# Side-chain substitutions in a minibinder against an IS200/IS605 transposase

The target was an IS200/IS605 family transposase from Clostridioides, possibly a single domain of it. The site consisted of an exposed β-strand edge, the sheet surface beside it, a C-terminal helix and a basic loop.

Target sequence: MYKSNGNITYDCKYHIIFCPKYRKPVLVGEVEKMLKEIIPYKADELGAEIIEMEINKDHVHLLISCDPQFGIHKVVKGLKGFSSRVLRENFQHLKSSMPSMWTNSYFVGTVGSVSLEVVKQYVENQQVRSKKK

Starting 71-residue minibinder: HPQYIDYDPDDDDYTLVDEGTIEGEGETYTVKFYENDDGDIKYVVFNEDGEILAVLVFDADDPDFIKVLFQ

Co-folded model of the target and the binder:
């Protein structure tokens, strides 16, 4: 069992990215306002802290602090599941135009690592190999 | 102080398809590439100690998600 020694600012922080089904640009107006209230509310219930939140019309980018033992994947599932239910109950166009609020796609990466760039390089290398066939 | 993702990448719904290494800034990273029967894709990034640094899930119904990551 490891004891925290006061470097919370650099430990247990994650970048999280997800987007609406079909990448529809629906995160605007009253939807955006409600989503900005929902995410911190549910995060607190899950024991996670929202450090930064960026809501664009077609995606969400979060910086989250979370106990590693709890599991950031549970936080992501909880945020997406809860927000999907609440938004679709309050906005008919989200319920009628999409089979679900969010895609199954998401990204989670640790802060202070090159994890996104590593994924980018791997994907680009696969495209080069495909072109040479 | 290592940061990692507590995640089990060997979910029964995904099958390991490919694996590679990427070198950056004096470290070697392993990237594992998975697919499921629905055509969804998963990338998992490991450091040299085998700790997971990133997970990317790519829904077969969401072909443009990768563009979101690179904005």
């Amino acid at each position: 069992m490891y004891k925290s020694n006061g470097n919370i600012t650099y430990d247990c922080k994650y970048h999280i990215i997800f987007c609406p089904k079909y990448r529809k640009p629906v995160l605007v107006g009253e939807v955006e306002k409600m989503l900005k209230e929902i995410i911190p509310y549910k995060a607190d219930e899950l024991g996670a802290e929202i450090i930064e939140m960026e809501i664009n019309k077609d995606h969400v980018h979060l910086l989250i602090s979370c106990d590693p033992q709890f599991g950031i994947h549970k936080v992501v599932k909880g945020l997406k599941g809860f927000s999907s239910r609440v938004l679709r109950e309050n906005f008919q166009h989200l319920k009628s135009s999409m089979p679900s609020m969010w895609t199954n796609s998401y990204f989670v990466g640790t802060v202070g690592s090159v994890s996104l760039e590593v994924v980018k390089q791997y994907v680009e290398n696969q495209q080069v190999r495909s072109k040479k066939k | 102080h290592p940061q990692y993702i507590d995640y089990d990448p060997d979910d029964d719904d995904y099958t390991l398809v490919d694996e590679g290494t990427i070198e950056g800034e004096g470290e070697t990273y392993t990237v594992k590439f998975y697919e499921n029967d629905d055509g969804d894709i998963k990338y998992v990034v490991f450091n040299e100690d085998g700790e997971i640094l990133a997970v990317l899930v790519f829904d077969a119904d969401d072909p443009d998600f990768i563009k979101v990551l690179f904005q």

Nothing was tested at the bench, so all structures and binding effects here are computed predictions.

Binder Leu53, Val55 and Val57 paired through their backbones with target Thr110, Val108 and Tyr106, extending the target's sheet. The binder's own sheet faced the target helix around Tyr122, and its short helix lay over target Ile17 and Phe107. Each candidate was built on, and compared with, the current lead. All substitutions were in the binder.

## Ile66Leu

Ile66, in the binder's helix, had no stable contact with the target. Leucine was predicted to improve binding, and this candidate became the current lead. Leu66 only grazed target Val123, while binder Tyr43 gained a hydrogen bond to target Gln126. Leucine's greater helix propensity may have mattered more than direct contact.

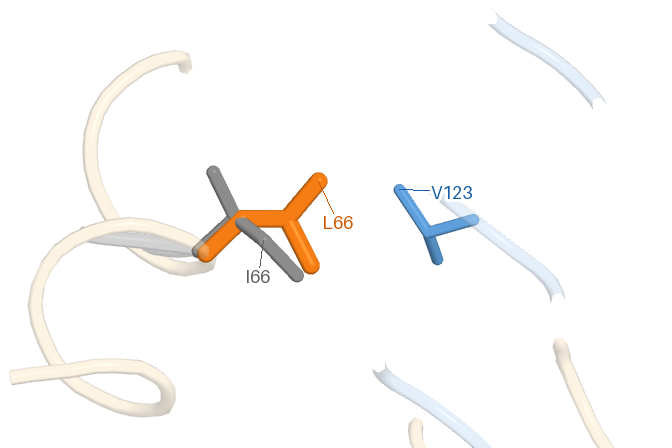
Ile66Leu beside target Val123, with the old side chain in gray, the new one in orange and the target in blue. These views use one predicted model apiece and draw its polar contacts as dashes; the description keeps to bonds found in a majority of the models.

## Leu53Phe/Asp62Glu/Leu69Phe

Leu53 paired with target Thr110, loop residue Asp62 hydrogen-bonded to target Thr103 and Ser105, and helical Leu69 rested on target Ile17 and Phe107. The combination was predicted to impair binding severely. No reliable complex emerged, so crowding by the larger side chains was only a guess.

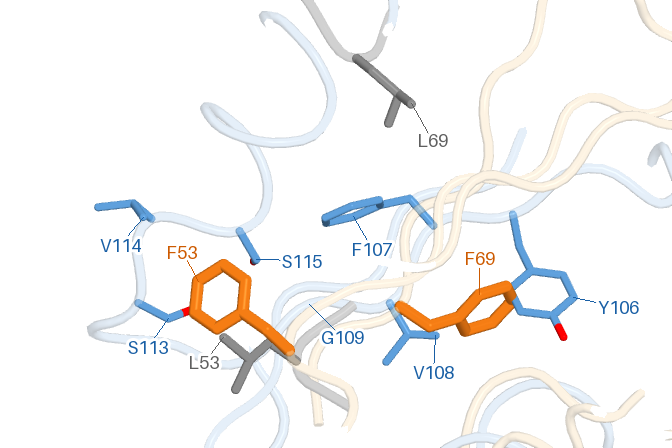
Leu53Phe and Leu69Phe overlaid on the lead's pose, with target Phe107, Val108 and Val114.

## Asp18Phe/Phe65Leu

On the first strand, Asp18 formed a salt bridge with target Arg129 and a hydrogen bond with Tyr122. Helical Phe65 nestled among target Ile17, Phe18, Cys19, Ser105 and Tyr106. Predicted binding was impaired. The new phenylalanine lost those polar links, and Leu65 no longer reached target Phe18 or Cys19. Either loss could have been responsible.

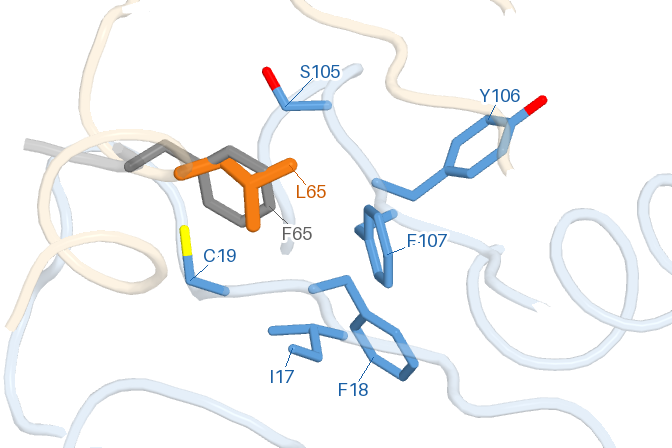
Phe65Leu with target Ile17, Phe18, Cys19 and Tyr106.

## Tyr7Phe/Val45Tyr/Ala54Gln

Loop residue Tyr7 touched target His73, while strand residues Val45 and Ala54 touched target Val118 and Phe107, respectively. Modelled binding was greatly impaired, and the binder could not be placed with confidence. The two enlarged strand residues may have lacked room.

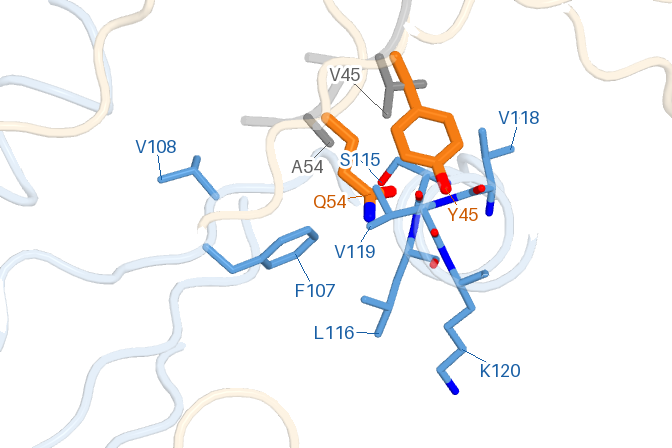
Ala54Gln and Val45Tyr overlaid on the lead's pose, with target Phe107, Val118 and Val119.

## Ile22Val/Phe33Lys/Ala54Ser

In the binder's sheet, Ile22 contacted target Val118, Gln121 and Tyr122, Phe33 leaned on target Tyr122, and Ala54 met target Phe107. This set was predicted to improve binding and was carried forward. Val22 and Ser54 kept the same partners, and Lys33 brushed target Tyr122 and Gln126. Binder Tyr43 and Val45 newly reached target Val119 and Ser115, suggesting a better-seated sheet, though no single substitution could be credited.

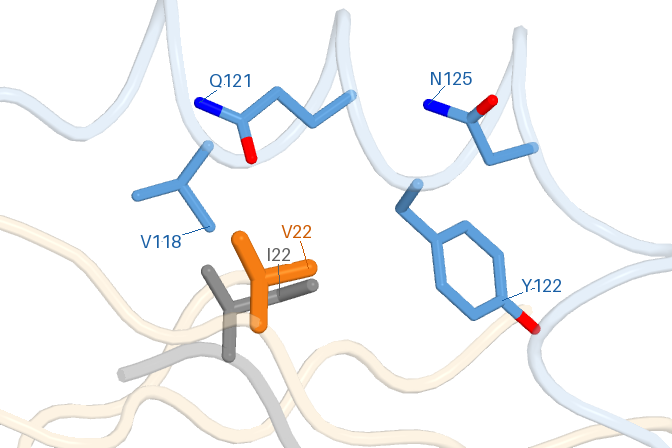
Ile22Val with target Val118, Gln121 and Tyr122.

## Leu53Phe/Phe58Ser/Phe65Val

Leu53 paired with target Thr110, Phe58 on the same strand skimmed target Ser105, and Phe65 occupied the patch around target Ile17. A large impairment of binding was predicted. Phe53 preserved the backbone pairing and Ser58 stayed peripheral, but Val65 retained only target Ser105. Uncovering that largely hydrophobic patch was the likeliest cause.

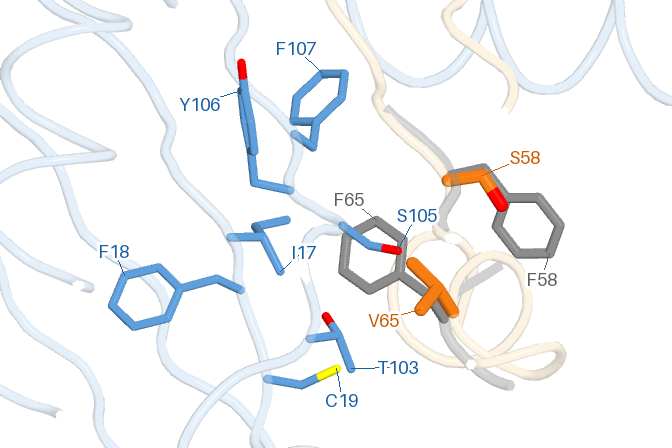
Phe65Val and Phe58Ser with target Ile17, Phe18, Ser105 and Tyr106.

## Val68Glu

Val68, in the helix, lay against target Arg23 and His59. Glutamate alone was predicted to impair binding sharply. It formed a salt bridge with Arg23 but left His59, and binder Phe65 lost contact with target Phe18. The ion pair apparently could not repay the lost packing and the cost of partly desolvating a charge.

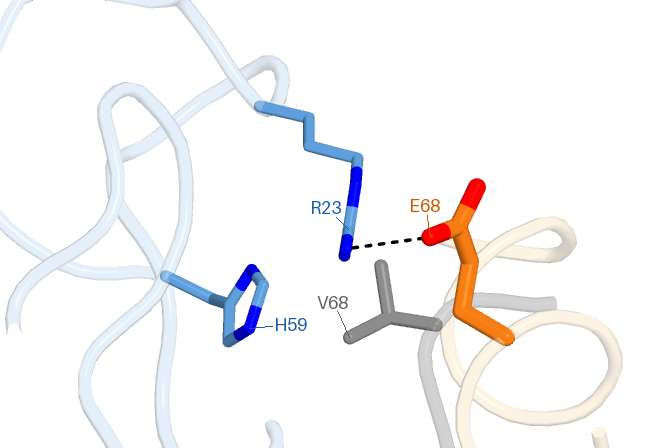
Val68Glu with target Arg23 and His59.

## His1Glu/Leu69Glu

Terminal His1 lightly touched target Tyr10, and Leu69 covered target Ile17, Phe107 and Leu116. The pair impaired predicted binding. Glu1 found no stable partner, and Glu69 abandoned the hydrophobic cluster for glancing contacts with target His59 and Lys120. That loss probably helped outweigh a salt bridge gained between binder Asp59 and target Lys21.

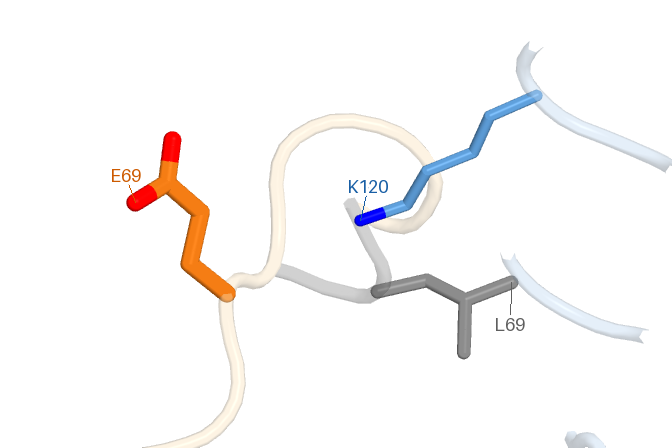
Leu69Glu with target Lys120, the earlier binder overlaid on the candidate's pose.

## Ser54Ala/Phe58Asp

Ser54 sat against target Phe107, and Phe58 had only marginal contact with target Ser105. Binding was predicted to improve, making this the current lead. Both positions kept their contacts. Binder Gln3 gained contacts with target Cys12 and Lys13, while binder Asp62 lost its hydrogen bonds to target Thr103 and Ser105. The restored alanine may suit an aromatic neighbor, or aspartate may suit a peripheral position better than phenylalanine.

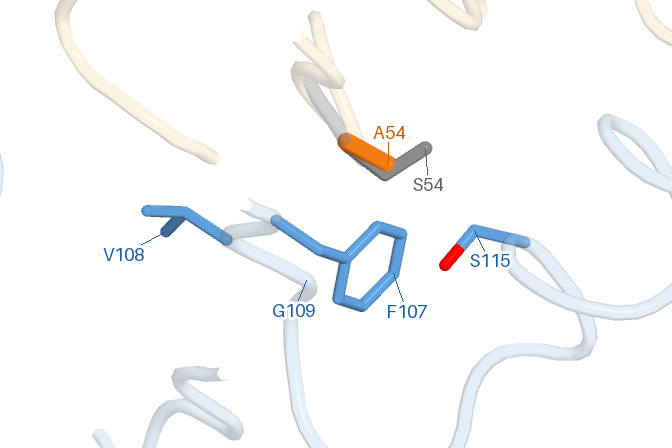
Ser54Ala with target Phe107, Val108, Gly109 and Ser115.

## Leu69Ala

Leu69 still covered target Ile17, Phe107 and Leu116. Trimming it left predicted binding essentially unchanged, and the current lead kept leucine. Ala69 scarcely reached Ile17 and Leu116, so the contacts did not explain this tolerance.

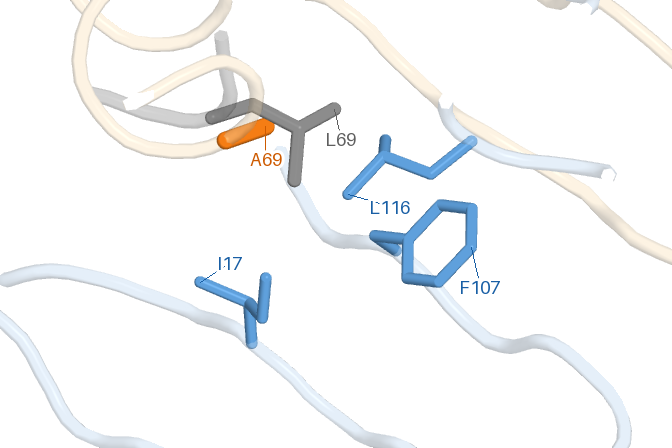
Leu69Ala with target Ile17, Phe107 and Leu116.

## Asp62Lys/Phe70Ile

Asp62 now formed a salt bridge with target Lys21 and a hydrogen bond to the backbone of target Tyr22. Helical Phe70 lay across target Leu116, Val119, Lys120 and Val123. Together the substitutions were predicted to impair binding drastically, leaving no dependable pose. Lysine beside a basic loop could be repelled, and isoleucine might cover less of the target helix.

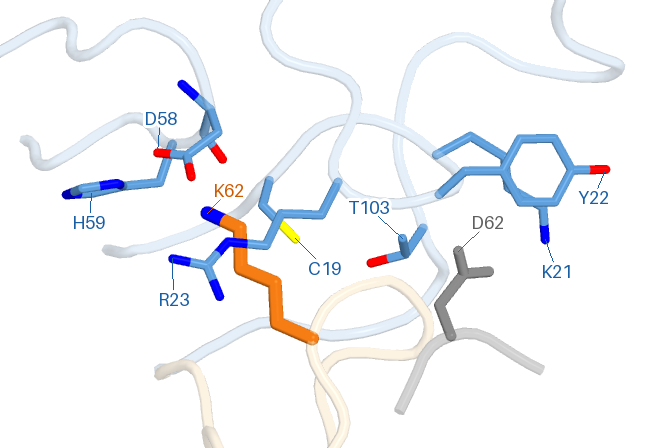
Asp62Lys overlaid on the lead's pose, with target Lys21, Tyr22 and Arg23.

## Phe70Ser

Here Phe70, spanning the target helix from Leu116 to Val123, was changed alone. Serine was predicted to impair binding. Only a faint contact with target Lys120 survived, which suggested that this surface needs nonpolar bulk.

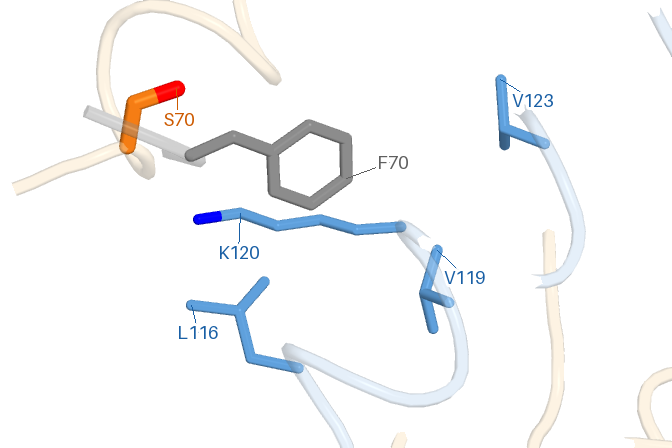
Phe70Ser with target Leu116, Val119, Lys120 and Val123.

## Asp58Gln/Phe70Tyr

Asp58 grazed target Ser105, and Phe70 rested on the target helix. The prediction was for strongly impaired binding, without a trustworthy pose. A tyrosine hydroxyl might fit poorly among nonpolar neighbors, but the glutamine could also have contributed.

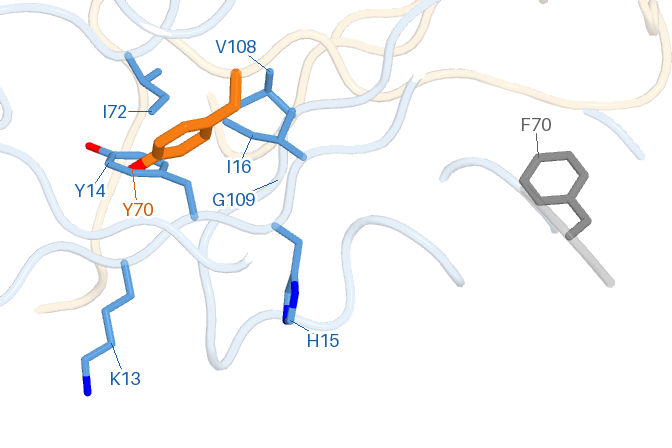
Phe70Tyr overlaid on the lead's pose, with target Tyr14, Ile16 and Val108.

## Tyr4Asn/Tyr29Ser/Asp62Val

Tyr4 hydrogen-bonded through its backbone to target Tyr14, strand residue Tyr29 covered target Val114 and Val118, and Asp62 paired with target Lys21. Computed binding was heavily impaired. The complex was too uncertain to interpret, though losing both aromatic packing and a salt bridge was a plausible cause.

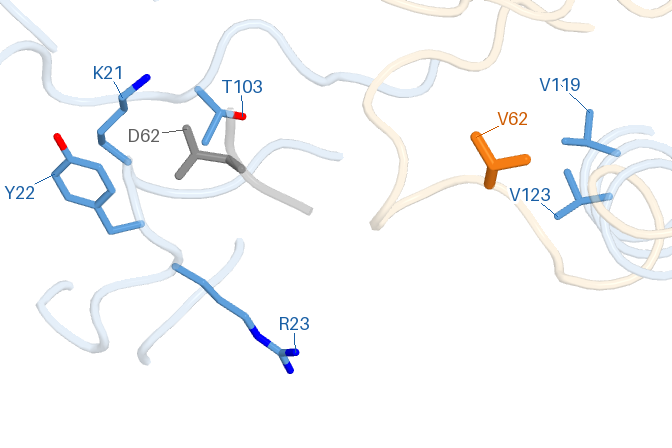
Asp62Val overlaid on the lead's pose, with target Lys21, Tyr22 and Thr103.

## Ile5Thr/Val31Leu/Asp58Trp

Loop residue Ile5 contacted target Tyr14 and Val108, strand residue Val31 met target Tyr122, and Asp58 skimmed target Ser105. These substitutions were predicted to impair binding greatly. With no convincing placement, the cause remained open, although threonine would offer those target residues less nonpolar surface than isoleucine.

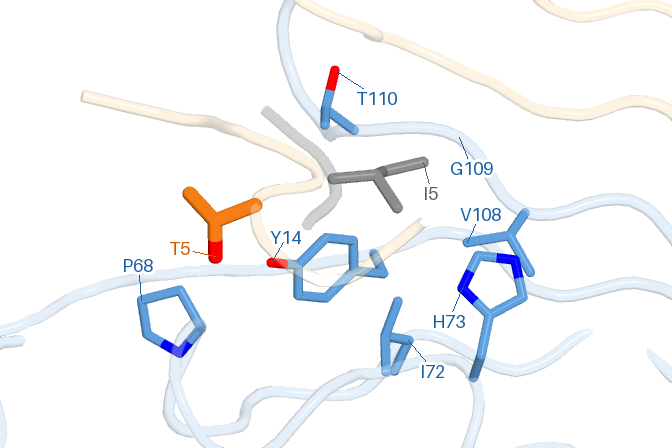
Ile5Thr overlaid on the lead's pose, with target Tyr14, Ile72 and Val108.

## Asp58Gln/Leu69Glu

Asp58 lay at the rim near target Ser105, and Leu69 sat on target Ile17, Phe107 and Leu116. Severely impaired binding was predicted, and no reliable arrangement was found. Charge on the hydrophobic cluster was again a suspect, though its effect could not be separated from that of Gln58.

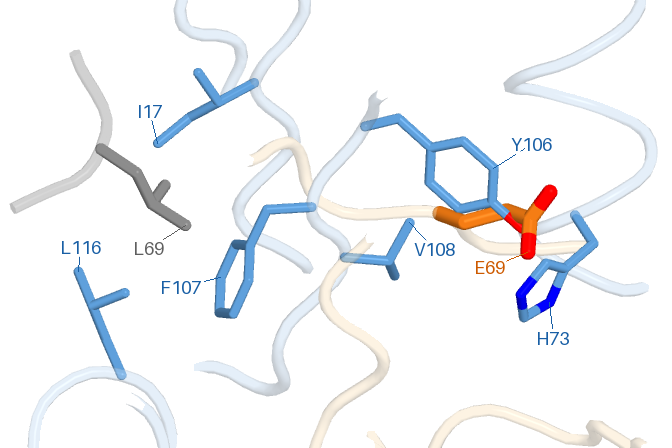
Leu69Glu overlaid on the lead's pose, with target Ile17, Phe107 and Leu116.

## Val31Leu/Val68Ser/Leu69Tyr

Val31 touched target Tyr122, Val68 touched target Arg23 and His59, and Leu69 covered the cluster around target Phe107. This candidate was predicted to impair binding by a wide margin. Leu31 added target Val119, but Ser68 lost His59 and Tyr69 exchanged Phe107 for target Glu117. Binder Asp18 also lost its links to target Tyr122 and Arg129, so the damage may have been spread across the interface.

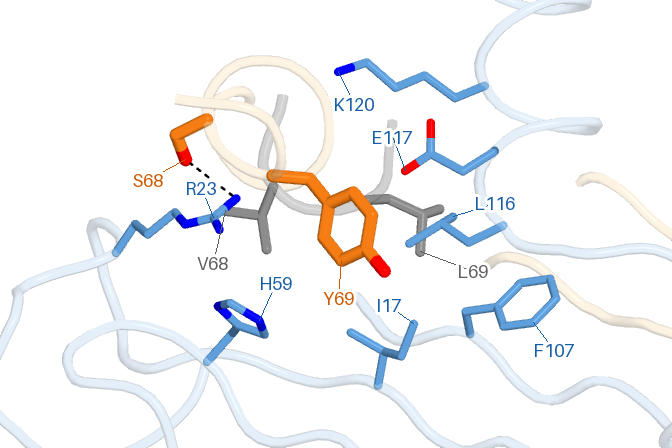
Leu69Tyr and Val68Ser with target Ile17, Arg23, His59 and Phe107.

## The overall lead and what the target wants

The best design was the Ser54Ala/Phe58Asp candidate. It differed from the start by Ile22Val/Phe33Lys/Phe58Asp/Ile66Leu, with greatly improved predicted binding and a confidently modelled interface.

Final sequence: HPQYIDYDPDDDDYTLVDEGTVEGEGETYTVKKYENDDGDIKYVVFNEDGEILAVLVDDADDPDFLKVLFQ

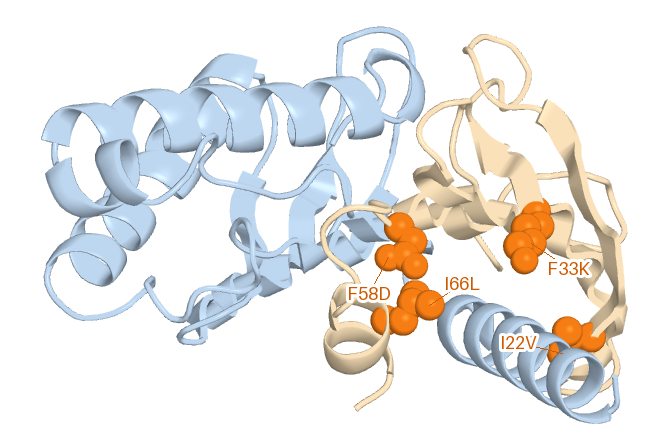
The final complex, with the target in pale blue, the binder in pale orange and side chains that differ from the start as orange spheres.

The predictions favor a binder whose residues 53, 55 and 57 pair with the target's strand edge, with a small side chain at 54 against target Phe107. On the binder's helix, they favor phenylalanine at 65 for the target's Ile17 patch, a compact nonpolar residue at 68, phenylalanine at 70 against the target helix, and leucine at 66. Position 69 accepted leucine or alanine. Around this core, the best design kept Asp18 and Asp62 opposite target Arg129 and Lys21, and covered the target helix with Val22, Tyr29, Val31 and Tyr43.

The clearest things to avoid are glutamate at 68 and serine at 70, each tested alone. The predictions also disfavor shrinking Phe65, replacing Asp62, enlarging residues 45 and 54, and placing glutamate or an aromatic ring at 69, although that evidence came only from combined substitutions.